Scientist: The target is an archaeal ribose-5-phosphate isomerase: MEKEVSTIFLASDHAGFALKEKIKDYLILKGYTIFDFGPFKFNKDDDYSDYAFNVAEKVVKSKDCLGVLICGSAAGMCIAANKVSGARAIAAYDSCISKLAREYNNANILCLSSRFISEDKNKKILDAFLKARFSNAERHKRRINKIEVYEKKHG

The starting binder is an antibody Fv: VH: QVQLQQSGAELVRAGSSVKMSCKASGYTFTRYDINWVKQRPGQGLEWIGYINPYYGTTSYNEKFKGKTTLTVDRSSSTAYMQLRSLTSEDAAVYFCARPFQPPWSSPGFDLGSWGQGTTLTVSS VL: DIQMTQTTSSLSASLGDRVTISCRASQDIDLRLNWYQQKPDGTVKLLIYYDNNLHSGVPSRFSGSGSGTDYSLTISNLEHEDIATYFCQQGRSSPYTFGGGTKLEIK

This is the structural model for those sequences.
């Protein structure tokens, strides 16, 4: 039986900082274990890629965990996280996409937009991501394996 | 400016009890656990336990249950550790320490701020 | 209880050297590993949390790495102020045990 994910690795850049703090409180109330990798105070000069690499590397090394990254558009976090071998990040603007990314693509990192998506909608996107499970369908496993093989050859 | 100021050195007779303090400043006292750590001379560090200052709840290393009692006084932002039935094995430096993140943002063991230590000497 | 082993109890190195201190857990701790520095005067500081994250104010010459049961702290470009004892600590399960420490001296 596949176990429910209980651990979340969390980070943002300056644009996502205020939302990150609210998402952290929300996830704690929902009973998740949170590892927050920063920032711990606002820093307008920080670089989103540093946070994305840090979280993505921990996600791919850890068991029973998912990553949540927050920046202005979510695009930068998603691009950077996907450079880490084994990371499967998705920038999601609605809950249907975030659910399907888990179910079909075994996405392990969700990227949220603080600039374009409200706090309440981001919470719905997040809930859908966390509640969904990878389907384990053979066609989805095959397609994911092609990505993993490519990463090994070019990593 | 997180500071943990510990009480001064203690010289106490074997068989008796001692209570040492850890006064916190520079942050909201009730938001962070206070951990206690033992270091015997020339030896490593031993985690004793923590207390949640908001709820008063404790978690102890089993080795120290019965030996130690952790308490807080919220009005003075002070944590206390009492050691009972002292023996020569209790002679050590005792540190209080606070994680740099709140306990519900997991886990309360990444101890970012440490007190200066309280030296306990046990006389026969 | 999870036992933390630092097999090297003391190390001697020269200024500017690169040293690596090892720490092994008795079971998988899933990156939940911290490093602490204790100066000769007894003061203790957090260096690294959750395997490889530098705590605020820690110089970048310190780095952590590892996975599963095997972890290490690397100090590059060794400076005189790095004379200290280094402890690892696991945060996977209570009691949150420390390694025995590795004392670093500059020759």
């Amino acid at each position: 039986m596949e176990k429910e994910v209980s651990t979340i690795f969390l980070a943002s850049d300056h644009a996502g900082f205020a939302l990150k703090e609210k998402i952290k409180d929300y996830l704690i109330l929902k009973g998740y274990t949170i590892f927050d990798f920063g920032p711990f105070k606002f820093n307008k000069d920080d670089d989103y890629s540093d946070y994305a690499f840090n979280v993505a590397e921990k996600v791919v090394k850890s068991k029973d965990c998912l990553g949540v990254l927050i920046c202005g558009s979510a695009a930068g976090m998603c691009i950077a996280a996907n450079k880490v071998s084994g990371a499967r990040a998705i920038a999601a603007y609605d809950s249907c996409i975030s659910k399907l990314a888990r179910e079909y693509n075994n996405a392990n990192i969700l990227c949220l937009s603080s600039r374009f998506i409200s706090e309440d909608k981001n919470k719905k996107i997040l809930d859908a991501f966390l509640k969904a499970r990878f389907s384990n369908a053979e066609r989805h496993k095959r397609r994911i394996n092609k990505i993993e093989v490519y990463e090994k050859k070019h990593g | 400016q997180v500071q943990l100021q510990q009480s001064g050195a203690e010289l106490v007779r074997a068989g008796s009890s001692v209570k040492m303090s850890c006064k916190a400043s520079g942050y909201t006292f009730t938001r962070y656990d206070i951990n206690w750590v033992k270091q015997r001379p020339g030896q490593g560090l031993e985690w004793i336990g923590y207390i949640n200052p908001y709820y008063g709840t404790t978690s102890y290393n089993e080795k120290f249950k019965g030996k130690t009692t952790l308490t807080v006084d919220r009005s003075s932002s002070t944590a206390y550790m009492q050691l009972r039935s002292l023996t020569s094995e209790d002679a050590a430096v005792y540190f209080c320490a606070r994680p740099f993140q709140p306990p519900w943002s997991s886990p309360g063991f990444d101890l970012g701020s440490w007190g200066q230590g309280t030296t306990l000497t046990v006389s026969s | 209880d999870i036992q933390m082993t630092q097999t090297t109890s003391s190390l001697s190195a020269s200024l500017g050297d690169r040293v690596t201190i090892s720490c092994r857990a008795s079971q998988d701790i899933d990156l939940r590993l911290n490093w602490y520095q204790q100066k000769p005067d007894g003061t203790v500081k957090l260096l690294i949390y959750y395997d490889n994250n530098l705590h605020s104010g820690v110089p970048s010459r310190f780095s952590g790495s590892g996975s599963g049961t095997d972890y290490s702290l690397t100090i590059s470009n060794l400076e005189h102020e790095d004379i200290a004892t280094y402890f690892c600590q696991q945060g996977r399960s209570s009691p949150y045990t420390f390694g025995g420490g590795t004392k670093l001296e500059i020759k």

What is the site like?

Colleague: Numbering sequentially along each chain, it centres on the target's strand from T33 to D36 and the aromatics F9, F35, F37 and F40, with helices contributing I28, N54, K58 and K61. Nothing here is measured in a lab; every structure and effect is a computed prediction.

Scientist: Any binding penalty from VH S105A?

Colleague: Yes, a large predicted penalty. This CDR-H3 serine only grazes target K24, I28 and I34, yet with alanine the binder cannot be placed reliably. Alanine lacks just the hydroxyl, so that group may support the loop's shape or its polar surroundings.

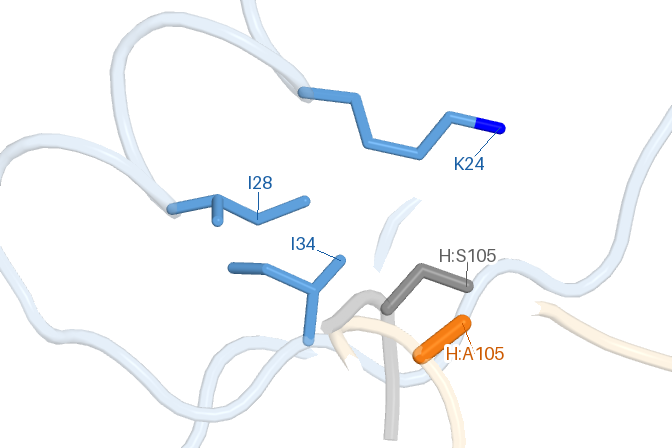
VH S105A beside target K24, I28 and I34, with the old side chain gray, the new one orange and target residues blue. The close-ups each come from a single predicted structure, whose polar contacts are dashed; only those that persist from model to model count as bonds in the text.

Scientist: What happens to binding if we go with VL L31I?

Colleague: It is predicted to get much weaker. The CDR-L1 leucine rests against target K58 and K61, whose long stems offer nonpolar surface. Isoleucine leaves the docking uncertain, perhaps because branching nearer the backbone spoils that fit.

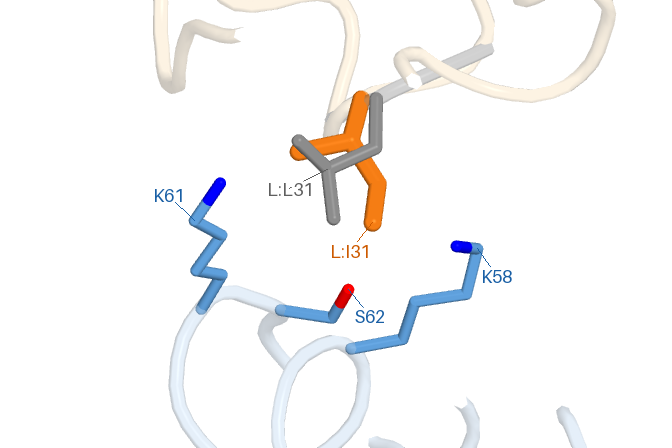
VL L31I with target K58, K61 and S62.

Scientist: Would VH F100V leave the Fv binding any differently from the working design?

Colleague: Yes, more weakly in the prediction. The CDR-H3 phenylalanine lies against target F40, and no dependable arrangement emerges with valine. It is probably too short to replace that contact between rings.

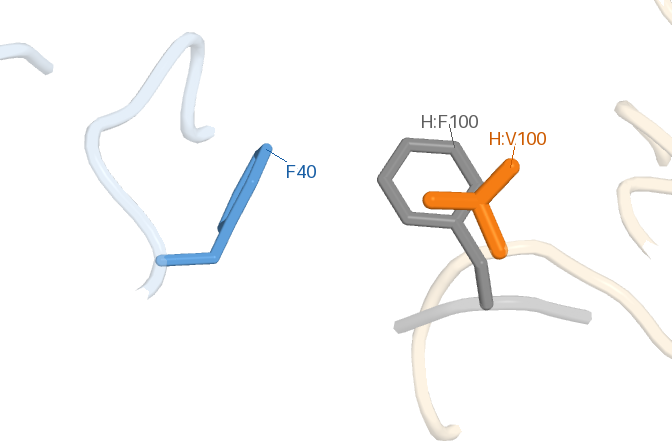
VH F100V with target F40.

Scientist: Can VL Y49G be regarded as beneficial for engaging the target?

Colleague: No, it is predicted to be very detrimental. Although a framework residue, this tyrosine packs against target F37. Glycine removes the whole side chain, presumably leaving a gap, and the model finds no convincing complex.

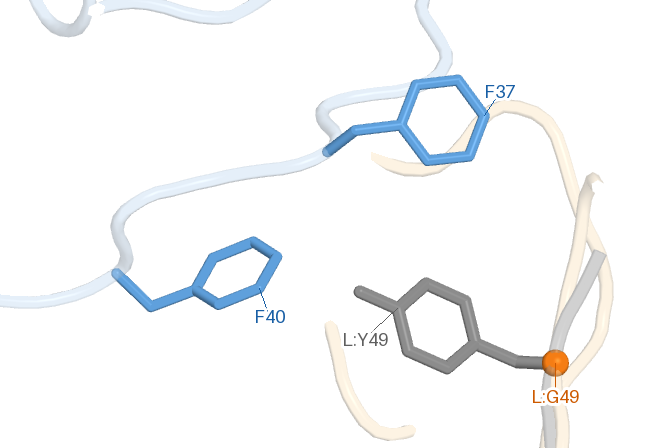
VL Y49G laid onto the earlier design's pose, with target F37 and F40.

Scientist: Does VL N52R leave binding intact?

Colleague: No, it severely impairs predicted binding. The CDR-L2 asparagine hydrogen-bonds to target K58. With arginine the placement is unresolved; a bulky positive group beside that lysine is a plausible cause.

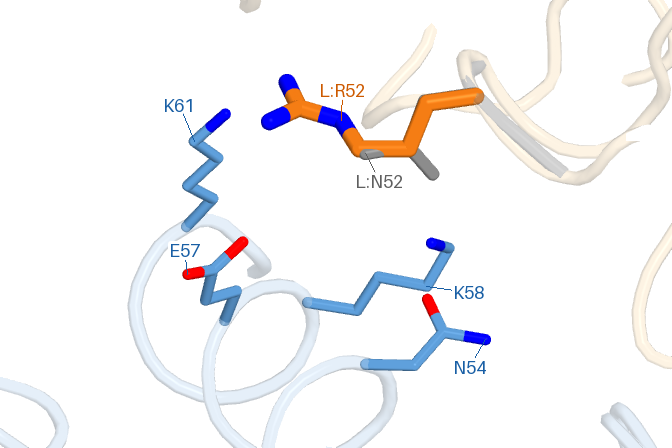
VL N52R laid onto the earlier design's pose, with target N54, E57, K58 and K61.

Scientist: Is there a binding penalty from VH S105K?

Colleague: Yes, a heavy one is expected. Serine's light contacts with target K24, I28 and I34 give way to an uncertain complex. Lysine may be too long here, and its charge could repel target K24.

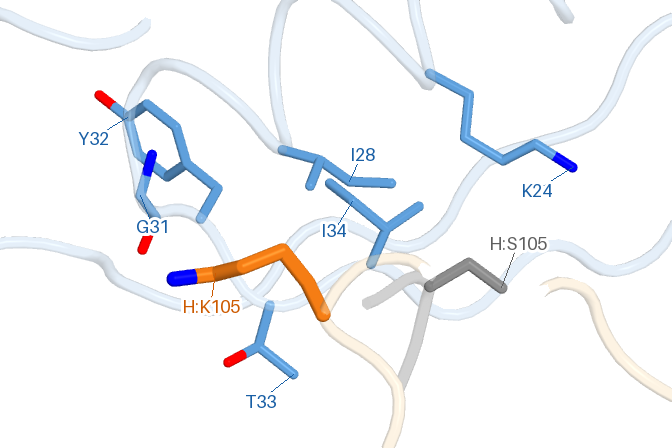
VH S105K overlaid on the earlier design's pose, with target K24, I28 and G31 through I34.

Scientist: How does binding respond if we go with VL D30T?

Colleague: Modelled binding weakens sharply. The CDR-L1 aspartate sits against target S62 and hydrogen-bonds to the backbone of target K63. Threonine yields no trustworthy geometry, possibly because it lacks the carboxylate's reach and charge. The working design is still the starting one.

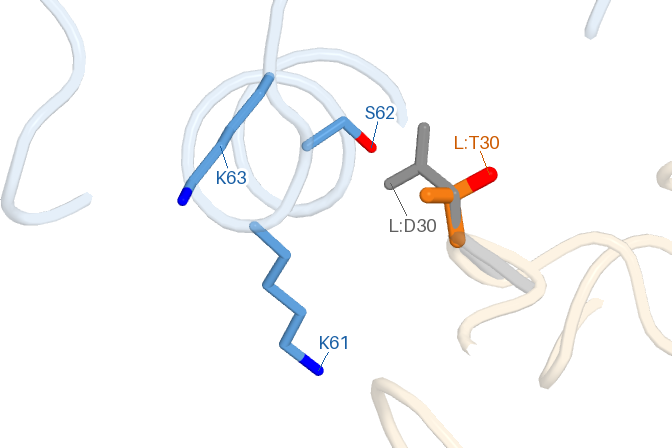
VL D30T with target K61, S62 and K63.

Scientist: Would VH P103H make the Fv bind any differently?

Colleague: Yes, it is predicted to bind more strongly, and this variant becomes the working design. Neither residue keeps a steady contact with the target, so contacts don't explain the gain. Removing proline's backbone constraint may let CDR-H3 settle better.

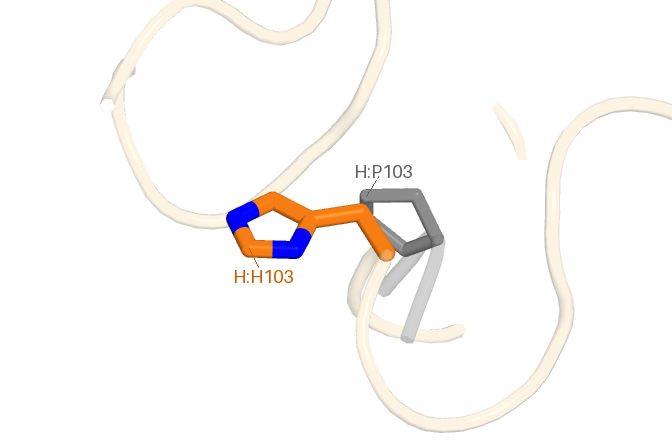
VH P103H, with no target residue close enough to draw.

Scientist: Can we count VH P102I as beneficial?

Colleague: No, it is computed to be inconsequential, and the working design stays as it is. Neither proline nor isoleucine at this CDR-H3 position touches the target consistently. Elsewhere, VL Y49 gains packing against target F40, without an evident benefit.

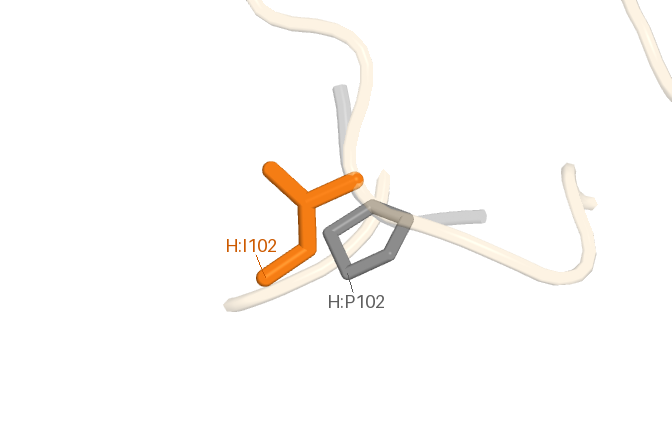
VH P102I, with no target residue near enough to show.

Scientist: Does binding survive VL R32Y intact?

Colleague: No, predicted binding suffers badly. In the working design, this CDR-L1 arginine lies on target F35 and hydrogen-bonds to target T7. Tyrosine gives no clear docking; its rigid ring may be unable to do both jobs of a flexible chain with a polar tip.

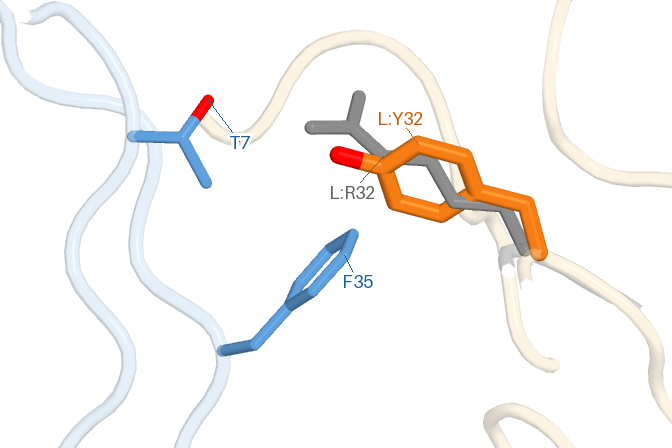
VL R32Y with target T7 and F35.

Scientist: Any cost to binding from VH S105D?

Colleague: Yes, a steep predicted cost. The serine now brushes target I28, I34 and F35, while the aspartate variant has no reliable placement. A charge may be hard to accommodate among those nonpolar neighbours, which would also fit the lysine result.

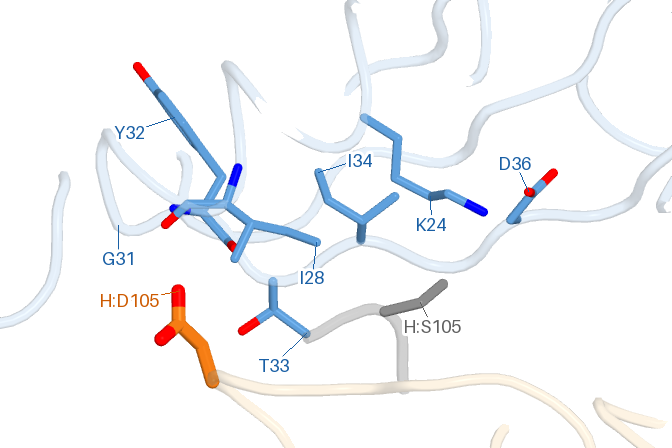
VH S105D overlaid on the earlier design's pose, with target residues including K24, I28, I34 and D36.

Scientist: What happens to binding with VH F100W + VH S105W?

Colleague: It gets far weaker in the model. Phenylalanine's packing against target F40 and serine's glancing contacts with target I28, I34 and F35 give way to an ill-defined complex. Either tryptophan could crowd the interface, but their effects can't be separated.

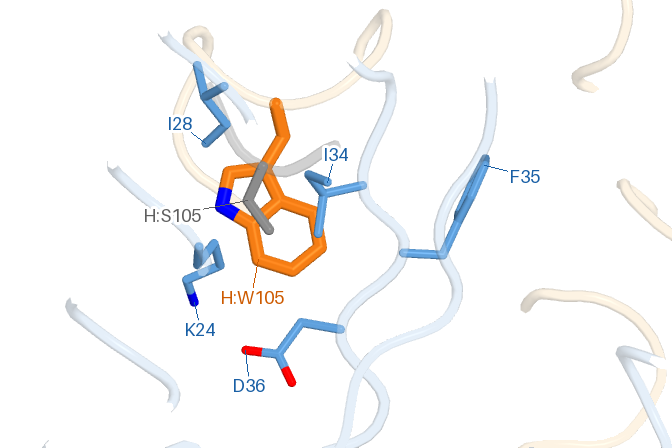
VH S105W with target K24, I28, I34, F35 and D36.

Scientist: Would the VH S106A variant bind any differently from the working design?

Colleague: No, essentially no differently by prediction, so it isn't kept. This CDR-H3 serine skims target I34 and F35, whereas alanine packs against F35. The hydroxyl seems dispensable here, unlike its neighbour's at VH 105.

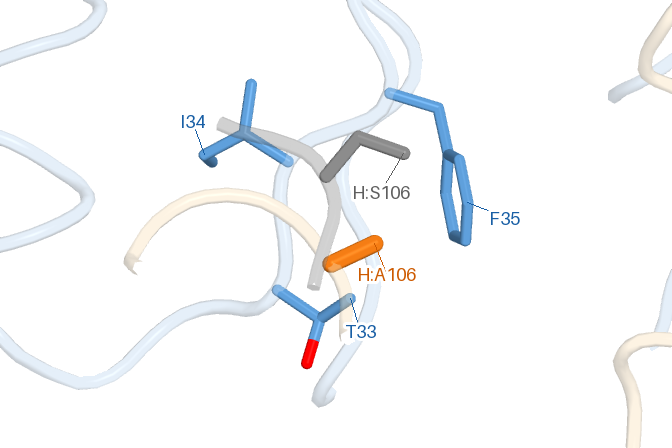
VH S106A with target T33, I34 and F35.

Scientist: Is VH W104G beneficial for engaging the target?

Colleague: Yes, it is predicted to be beneficial, and it joins VH P103H in the working design. Tryptophan leans on target I28, while glycine lightly touches target I28, Y32, T33 and I34. Less bulk and more backbone freedom may let CDR-H3 approach the strand, outweighing the lost packing.

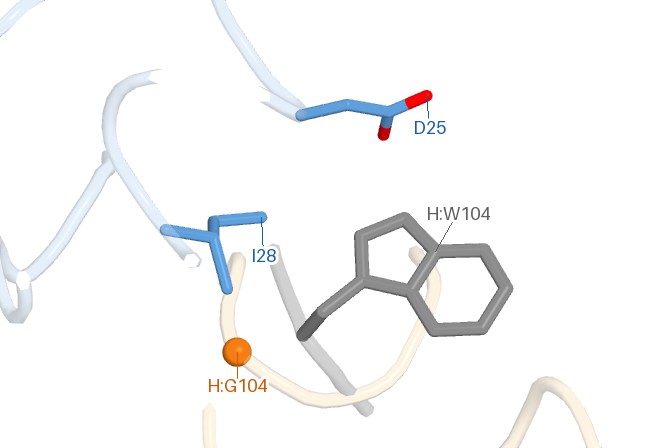
VH W104G with target D25 and I28.

Scientist: Does VH S106D + VL Y49N leave binding intact?

Colleague: No, it greatly impairs modelled binding, leaving the binder's position in doubt. The serine grazes target I34 and F35, and the tyrosine covers target F37. Adding charge by nonpolar residues or losing the ring could each hurt. The latter echoes VL Y49G, but neither mutation is isolated.

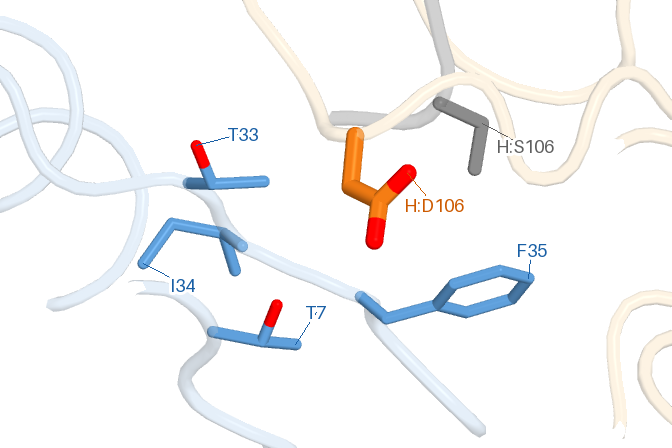
VH S106D with target T7, T33, I34 and F35.

Scientist: Any binding penalty from VH S105T?

Colleague: None predicted, and no bonus either, so serine stays. Its faint contacts with target K24, I28, I34 and D36 become packing on K24 and I34 with threonine. That suggests a small hydroxyl-bearing residue suits this position, although only this replacement is assessed with VH W104G present.

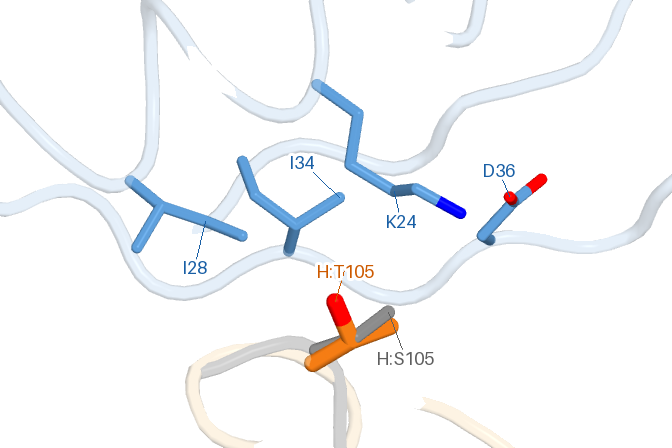
VH S105T with target K24, I28, I34 and D36.

Scientist: What happens to binding if we go with VH P102I + VL N52D?

Colleague: Predicted binding improves, and both are carried forward. Where proline just reaches target K24, isoleucine packs against target I28. Aspartate turns asparagine's hydrogen bond with target K58 into a salt bridge. VH H103 also gains hydrogen bonds to the backbone of target I34 and packs on target F35, which VH F109 stops contacting.

Charge pairing would fit the poor result for VL N52R. However, the neutral result for VH P102I alone precedes VH W104G, so neither mutation can take sole credit.

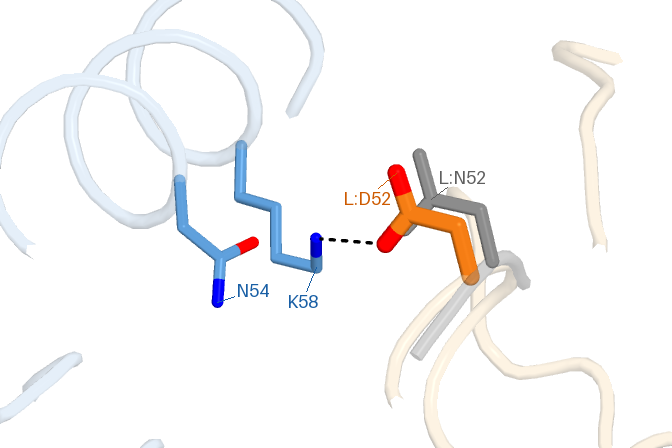
VL N52D with target N54 and K58.

Scientist: Which design is best overall?

Colleague: The one carrying VH P102I + VH P103H + VH W104G + VL N52D. Its interface is confidently modelled, and its predicted binding is far better than the starting design's. Its sequence is: VH: QVQLQQSGAELVRAGSSVKMSCKASGYTFTRYDINWVKQRPGQGLEWIGYINPYYGTTSYNEKFKGKTTLTVDRSSSTAYMQLRSLTSEDAAVYFCARPFQIHGSSPGFDLGSWGQGTTLTVSS VL: DIQMTQTTSSLSASLGDRVTISCRASQDIDLRLNWYQQKPDGTVKLLIYYDDNLHSGVPSRFSGSGSGTDYSLTISNLEHEDIATYFCQQGRSSPYTFGGGTKLEIK

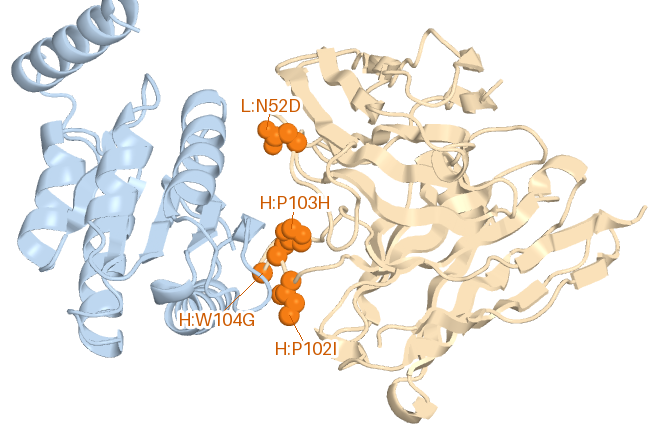
The final complex, with the target pale blue, the binder pale orange and side chains that differ from the start as orange spheres.

Scientist: So what does this target want from a binder?

Colleague: The predictions favor covering its phenylalanines with rings and long side chains. VH F100 meets target F40, VL Y49 meets F37 and F40, and VL R32 lies on F35. VL Y50, never varied, spans target F9, F35, F37 and K58. Around the target's lysines, they favor leucine at VL 31 and aspartates at VL 30 and 52, with VL N53 hydrogen-bonding to target N54 nearby.

They also favor a CDR-H3 that follows the target's backbone. In the final model, VH Q101 hydrogen-bonds to the main chain of target D36, VH H103 to that of I34, and VH S105 to those of G31 and Y32. That arrangement comes with glycine at VH 104 and a nonpolar isoleucine at VH 102 against target I28.

The changes to avoid, by these predictions, are shrinking VH F100 or VL Y49, putting positive charge beside target K58, and giving VH 105 anything tried other than serine or threonine. Even a conservative swap in CDR-L1 can be costly.